Minibinder substitutions against a Chromobacteriaceae glucosamidase-like protein

The target is a mannosyl-glycoprotein endo-beta-N-acetylglucosamidase-like domain-containing protein from Chromobacteriaceae; the sequence used may be a single domain of it.

Target sequence: MDYEAAVAINLAMIELKPEWNLALMWKVLSNDPRDGWVVCQDLACFASNHLGPSGDKFGRDGLLYWVRHWARRDGSSREAAWKFGHGYDTHQRYYRETVEPLLSGWFIAAKGKLEPVIACYFENLVEAA

The site is mostly helical, with many nonpolar side chains and several polar and acidic ones. The binder is an 85-residue minibinder that meets it with three helices.

Starting binder sequence: MTEEERELRLFFRTFRKFLRRIILETMLEPLEARVGDPSEEERRQEEADAERFYEIFMDVEAEPAIQRRWEEAFREFYRLRQAAQ

Structure prediction before any mutation:
Amino acid sequence: MDYEAAVAINLAMIELKPEWNLALMWKVLSNDPRDGWVVCQDLACFASNHLGPSGDKFGRDGLLYWVRHWARRDGSSREAAWKFGHGYDTHQRYYRETVEPLLSGWFIAAKGKLEPVIACYFENLVEAA
Amino acid sequence: MTEEERELRLFFRTFRKFLRRIILETMLEPLEARVGDPSEEERRQEEADAERFYEIFMDVEAEPAIQRRWEEAFREFYRLRQAAQ
């Protein structure tokens, strides 16, 4: 059981698209300032590439700011406006309409791939207790 | 050691922290249905069970066939990351 579960989960994770994997990793590691930050930066890089011009509105650092916020919930539209210019409402719309839907979609896709596999094997652990 | 190999090692170190947390969260979420918080003994047992599974998971990850699959996935990640820069 545990070996078979470990094999199945390894294989499912191997099949995750990189951006899905990064979104999942960043949510999980958001409180780890060393390894989590590297994941956050890679996720922002993939987000920038996917968004193209839409992701350039506040530069790479502005996108990174909102990718960090997506998992850590730190910062604010007012702080972002101070750092990167434009109005706080413009930053709020950028996050809500562009960044958040993209990252949350990748996160949901990753969970959708993994949760059925994990649930298949670990429901037995809960029931056996 | 090549730069790619160095980045592969760093990726797997970060990945192992992530796996440990996912395994712990997944094993504990089904227990949310119980009434009340777990006792200290229950929490210790749940953590021990999760650590035991994590070690099995890492042993499987290290098997040659599985490791080759992981290395292929990381090389594709590395290629896409370089193209995205």

Every structure and outcome described here is predicted by computation, and none is measured. Each candidate is made from, and compared with, the best design so far, called the template. Substitutions are always in the binder.

1. The first candidate combines L19R and R81M. Binder Leu19, in helix 1, rests on target Met13, while Arg81, in helix 3, touches target Phe46 and forms a salt bridge with Asp42. The pair is expected to hurt. Both new side chains keep their neighbours, but the salt bridge disappears. That loss or the new charge beside nonpolar Met13 could be responsible.

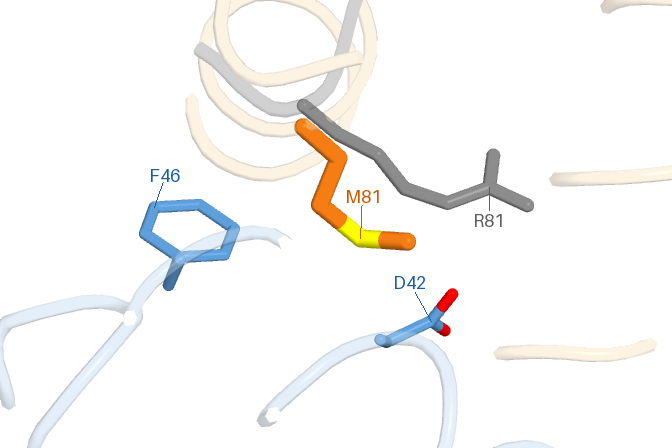
R81M beside target Asp42 and Phe46, with the old side chain gray, the new one orange and target residues blue. The close-ups each come from a single predicted structure, whose polar contacts are dashed; the description keeps to bonds found in a majority of the models.

2. F57H replaces a helix 2 phenylalanine that lies against target Ala6, Ile9, Asn10 and Met13 and has a backbone hydrogen bond with Asn10. This is expected to hurt badly. Histidine only grazes Asn10, and binder Phe53 loses target Phe122. A polar ring probably suits this largely nonpolar patch poorly.

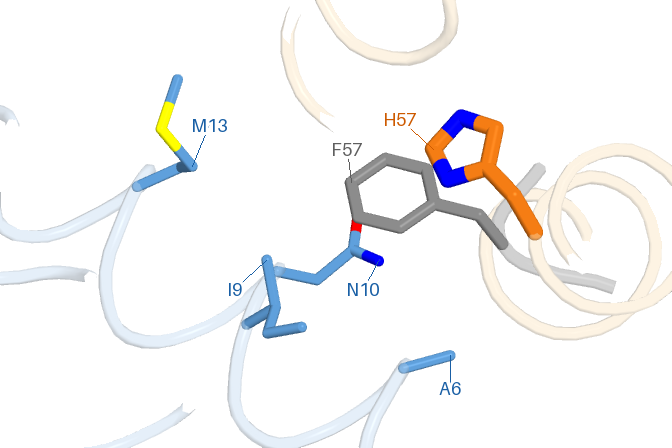
F57H with target Ala6, Ile9, Asn10 and Met13.

3. E61Q and I66R come together. Binder Glu61, in helix 2, hardly reaches target Asn10, whereas Ile66, in helix 3, sits against target Asn10 and Leu11. The combination is expected to hurt greatly. The candidate cannot be placed reliably on the target, so its contacts are unknown. Arginine may disrupt the packing at position 66, but neither substitution is tested alone.

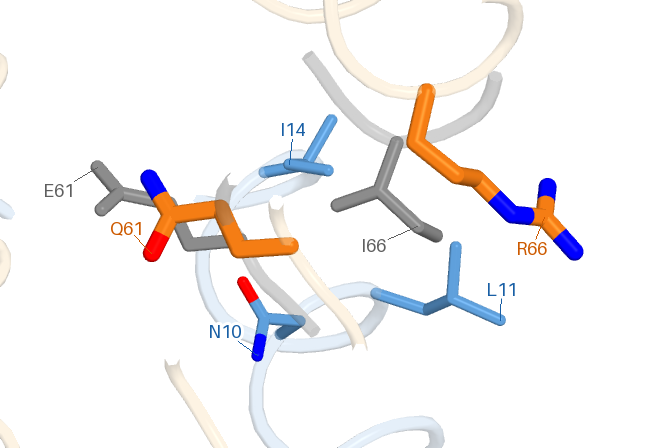
I66R and E61Q laid onto the template's pose, with target Asn10, Leu11 and Ile14.

4. I22L and P30L both alter helix 1, where Ile22 contacts target Leu24 and Val28, and Pro30 contacts target Val126. Together they are expected to help greatly, and this candidate becomes the template. Leu22 only brushes target Met13 and Val28, Leu30 settles on target Phe122, and binder Arg34 takes over the Val126 contact. Proline lacks the backbone NH that helical hydrogen bonding uses, so replacing it plausibly steadies the helix, although the credit cannot be divided between the two substitutions.

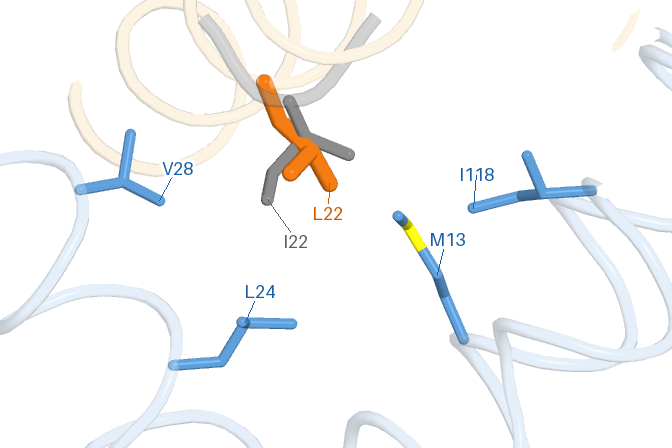
I22L with target Met13, Leu24, Val28 and Ile118.

5. V60M is paired with A84R. Binder Val60, in helix 2, nestles among target Tyr3, Ala6, Val7 and Asn10; Ala84, near the end of helix 3, touches target Asn49. These changes are expected to hurt considerably. Met60 loses Asn10, Arg84 adds target Phe46, and binder Phe11, Arg34 and Phe53 each give up a contact. The longer side chains may nudge the binder out of position.

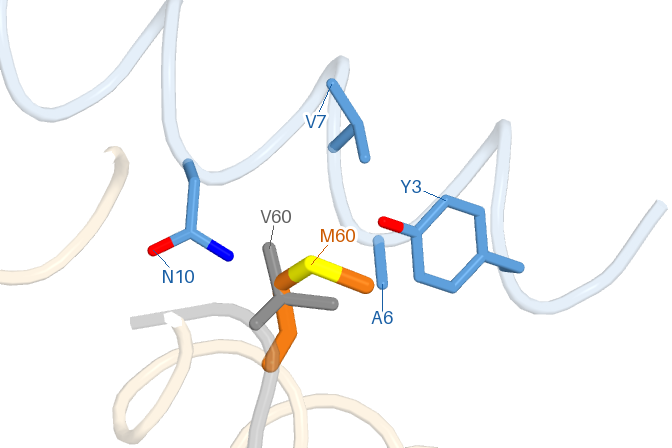
V60M with target Tyr3, Ala6, Val7 and Asn10.

6. V60I alone adds one carbon to the valine facing target Tyr3, Ala6, Val7 and Asn10. It is expected to hurt. Isoleucine keeps all these partners, but binder Glu63 no longer packs against Tyr3, and binder Phe53 leaves target Asp2. The space seems to have little room beyond valine, which would also fit the methionine candidate.

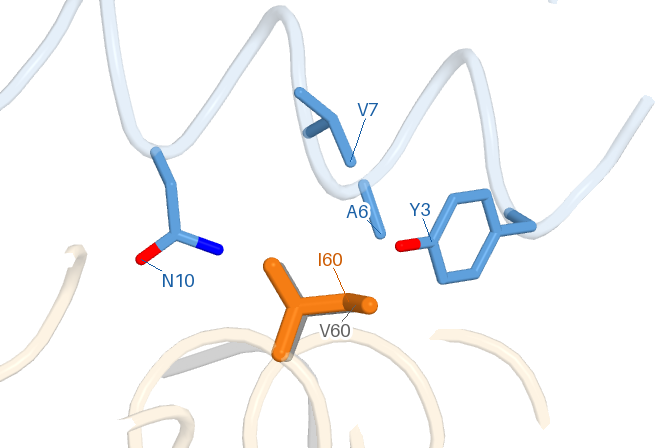
V60I with target Tyr3, Ala6, Val7 and Asn10.

7. E63R reverses the charge of a residue in the loop between helices 2 and 3 that leans on target Tyr3 and hydrogen-bonds to it. Little difference is expected, and the template stays. Arg63 merely skims target Tyr3 and Val7, but binder Asp59 now hydrogen-bonds to Tyr3 and binder Ile56 packs against it, which may compensate.

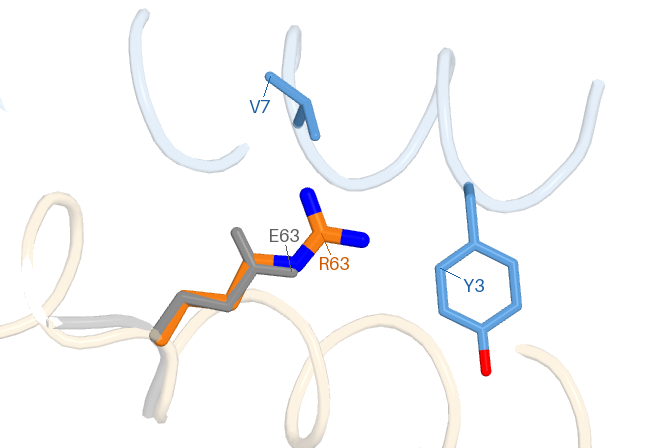
E63R with target Tyr3 and Val7.

8. L30R exchanges the helix 1 leucine lying on target Phe122 for arginine. The effect is expected to be neutral, so Leu30 is retained. Arginine makes only glancing contact with target Glu115, Ile118 and Glu123. Leucine's packing on Phe122 therefore looks dispensable, suggesting that the gain in candidate 4 owes more to removing proline or to I22L.

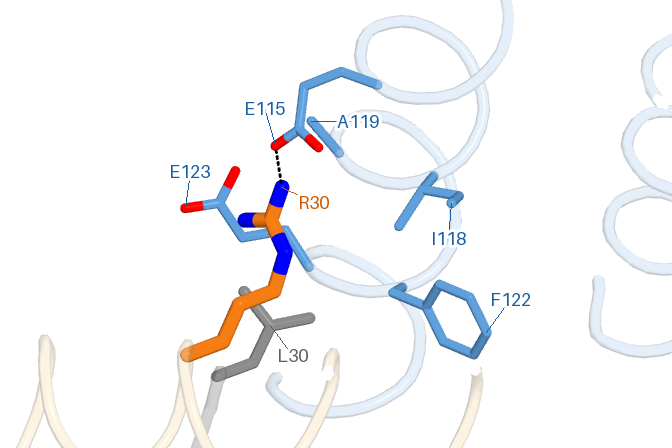
L30R with target Glu115, Ile118, Phe122 and Glu123.

9. E61F and F77Y change the binder glutamate that grazes target Asn10 and a helix 3 phenylalanine resting on target Leu22 and Phe46. They are expected neither to help nor to hurt, and are not kept. Phe61 still scarcely reaches Asn10. Tyr77 preserves the ring's contacts, adds target Pro18 and hydrogen-bonds to target Asp42. Such a bond may do little more than replace bonds to water.

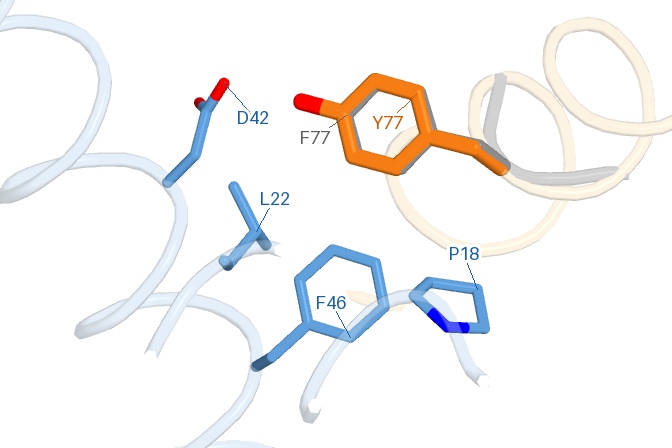
F77Y with target Pro18, Leu22, Asp42 and Phe46.

10. F53K and V60L both fall in helix 2. Phe53 spans target Asp2, Ala5, Ala6, Ile9 and Phe122, and Val60 meets target Tyr3, Ala6, Val7 and Asn10. This pairing is expected to hurt severely. Lys53 forms a salt bridge with Asp2 and contacts target Tyr121, Phe122 and Leu125, abandoning Ala5, Ala6 and Ile9. Leu60 loses Asn10, and binder Phe57 loses its backbone hydrogen bond there. Lost nonpolar packing and crowding at position 60 are both plausible causes.

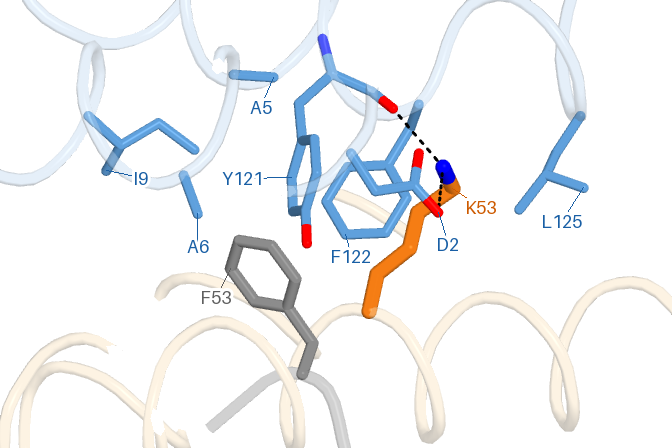
F53K with target Asp2, Ala5, Ala6, Ile9, Tyr121, Phe122 and Leu125.

11. L22P and L80S replace two binder leucines: Leu22 lightly touches target Met13 and Val28, and Leu80, in helix 3, lies on target Pro18 and Phe46. The substitutions are expected to hurt a great deal, and the prediction gives no dependable arrangement of the complex. Proline could break helix 1, while small, polar serine would offer less surface for packing.

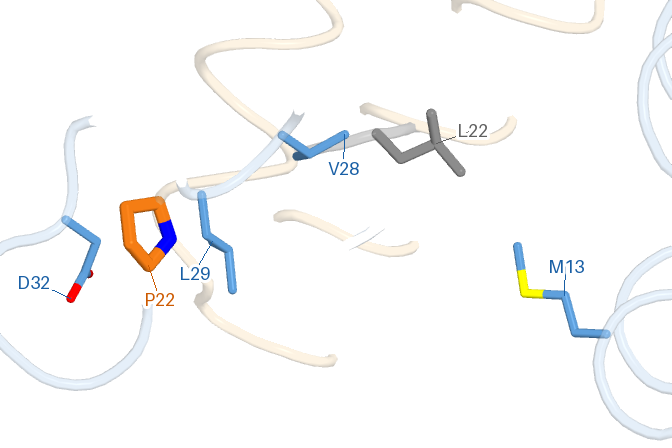
L22P laid onto the template's pose, with target Met13, Val28, Leu29 and Asp32.

12. R34E reverses the charge of the helix 1 arginine that touches target Val126. No real change is expected, and the template keeps Arg34. Glutamate finds no consistent partner on the target, which suggests that this contact contributes little.

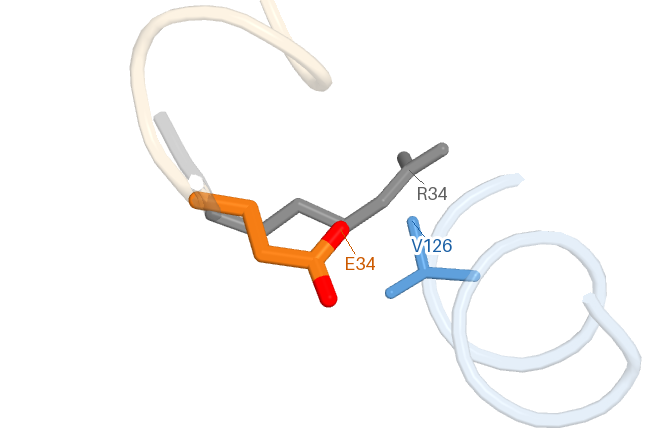
R34E with target Val126.

13. E61M puts methionine in place of the helix 2 glutamate that just reaches target Asn10. It is expected to help, and joins I22L and P30L in the template. Met61 is likewise in marginal contact with Asn10. Elsewhere, binder Arg81 gains packing on target Asp42 and binder Ala84 on target Cys45, while binder Phe15 loses target Met13. The local contacts do not explain the gain, and removing the charge may not be the whole reason, since the Gln61 and Phe61 candidates, each with a second substitution, show no benefit.

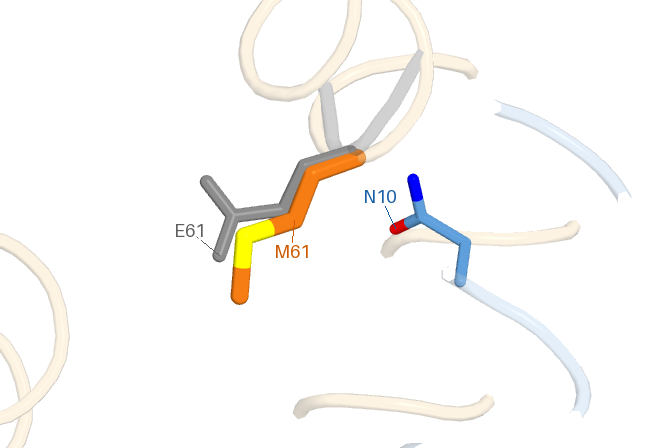
E61M with target Asn10.

14. F57V shrinks the binder residue that now covers target Ile9, Asn10 and Met13. Predicted binding is about the same, and Phe57 stays. Valine packs against target Ala6 and Ile9 and keeps the backbone hydrogen bond with Asn10. Set beside F57H, this suggests that nonpolar character matters more here than a ring.

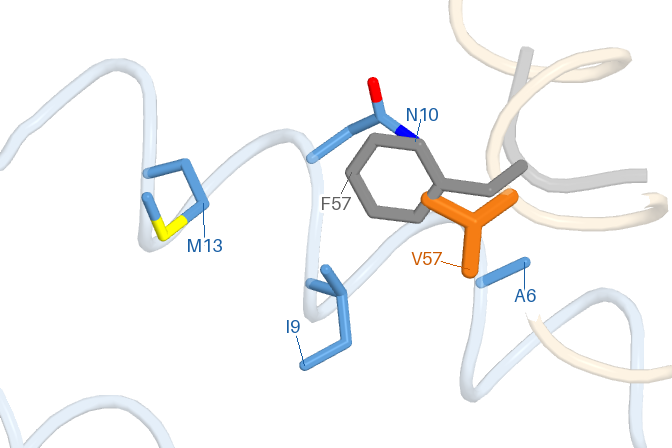
F57V with target Ala6, Ile9, Asn10 and Met13.

15. T26K accompanies F57H. Binder Thr26, in helix 1, touches target Ile118, and Phe57 lies over target Ile9, Asn10 and Met13. The two are expected to hurt substantially. Lys26 keeps Ile118 and adds target Phe122, while His57 contacts target Ala6 and Ile9 and hydrogen-bonds to Asn10. Given candidate 2, histidine is the likelier cause, perhaps because one hydrogen bond does not repay burying a polar ring.

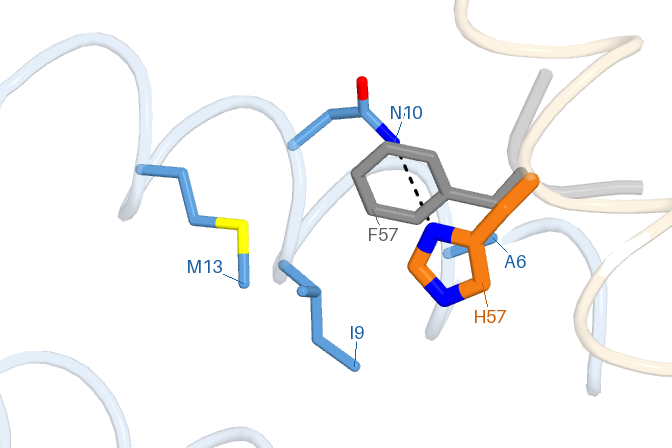
F57H with target Ala6, Ile9, Asn10 and Met13.

16. F53L and A84N alter the binder ring that meets target Asp2, Ala5, Ala6, Ile9 and Phe122, and the alanine beside target Cys45 and Asn49. They are expected to make little difference and are not carried forward. Leu53 holds Ala6 and Ile9 and reaches target Tyr121. Asn84 hydrogen-bonds to Asn49 and has a backbone hydrogen bond with target Arg60. Leucine may preserve the important nonpolar packing, though the two substitutions could also offset each other.

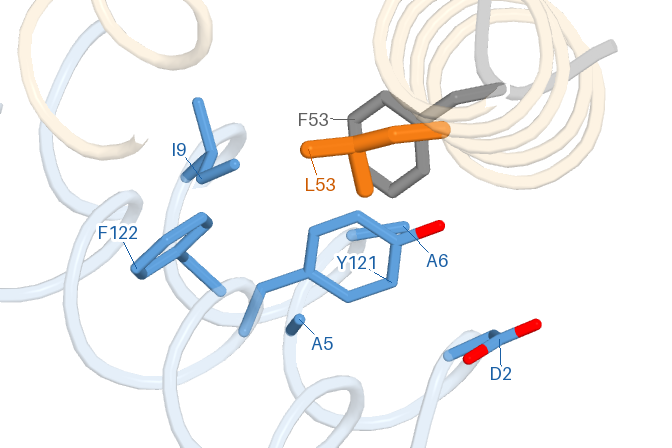
F53L with target Asp2, Ala5, Ala6, Ile9, Tyr121 and Phe122.

17. F18W is combined with F77R. Binder Phe18, in helix 1, is surrounded by target Met13, Leu24, Met25, Val28 and Leu29, and Phe77 rests on target Leu22 and Phe46. This is expected to hurt badly. Both replacements keep those partners and Arg77 adds target Pro18, but binder Phe15, Leu80 and Ala84 each lose a contact. Tryptophan may be too bulky for its pocket, or arginine's charge may be unwelcome on a nonpolar patch.

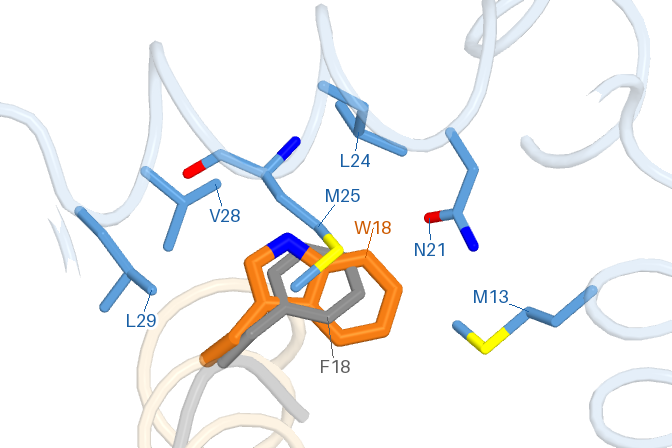
F18W with target Met13, Asn21, Leu24, Met25, Val28 and Leu29.

18. F15T replaces a helix 1 ring that sits on target Met25. It is expected to leave binding much as it is, and the template is unchanged. Threonine hardly reaches Met25, but binder Thr14 now packs there. The large side chain at position 15 appears to be optional.

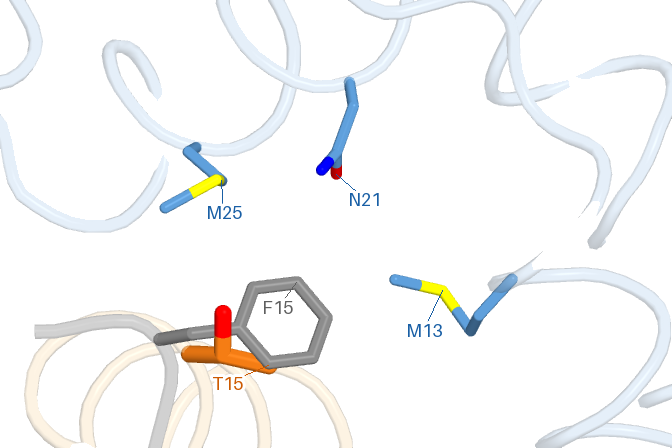
F15T with target Met13, Asn21 and Met25.

19. F53P and E63I change the helix 2 ring lying across target Asp2, Ala5, Ala6, Ile9 and Phe122, and the loop glutamate hydrogen-bonded to target Tyr3. Together they are expected to hurt greatly. Pro53 retains only Phe122, Ile63 touches Tyr3 without the hydrogen bond, and binder Arg52 loses its salt bridge with Asp2. Since position 63 tolerates arginine, proline is the stronger suspect, as it removes packing and may distort the helix.

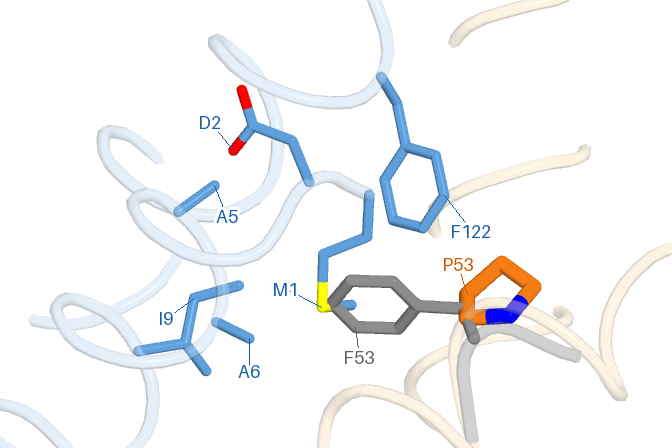
F53P with target Met1, Asp2, Ala5, Ala6, Ile9 and Phe122.

The best design overall is candidate 13, carrying I22L, P30L and E61M. It is predicted to bind far better than the starting design, and its interface is modelled with confidence.

Final binder sequence: MTEEERELRLFFRTFRKFLRRLILETMLELLEARVGDPSEEERRQEEADAERFYEIFMDVMAEPAIQRRWEEAFREFYRLRQAAQ

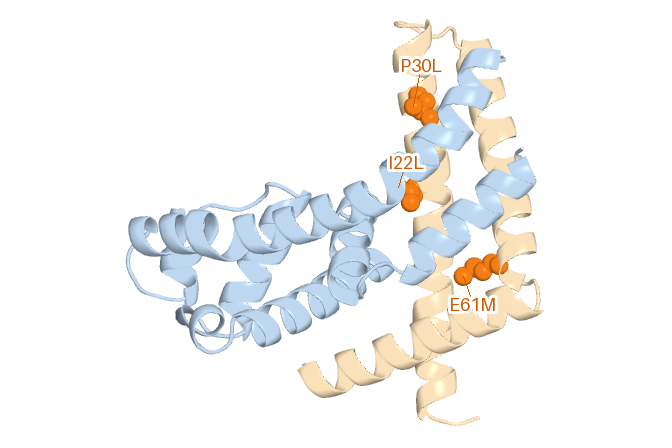
The whole final complex, with the target pale blue, the binder pale orange and side chains that differ from the start as orange spheres.

The predictions favor a binder whose helix 2 lays nonpolar side chains along target Ala6, Ile9 and their neighbours. Binder position 57 accepts phenylalanine or valine, position 53 suits phenylalanine and possibly leucine, and position 60 does best with valine. On the other helices, the best design keeps binder Phe18 in the pocket around target Met25 and Val28, and binder Phe77 and Leu80 against target Phe46, though these positions are changed only in pairs. Binder Trp70, never varied, hydrogen-bonds to target Asn10 and covers Met13 and Ile14. Basic binder residues form salt bridges with target Asp2, Glu15, Asp32, Asp35 and Asp42.

The predictions also favor binder Met61, and Leu22 together with leucine or arginine in place of proline at 30. Binder positions 15, 34 and 63 appear tolerant. The predictions argue against histidine at 57 and side chains larger than valine at 60. Less certainly, because the evidence comes from paired substitutions, they argue against proline within the helices, extra bulk at 18, and charged residues at the nonpolar positions 19, 53, 66 and 77.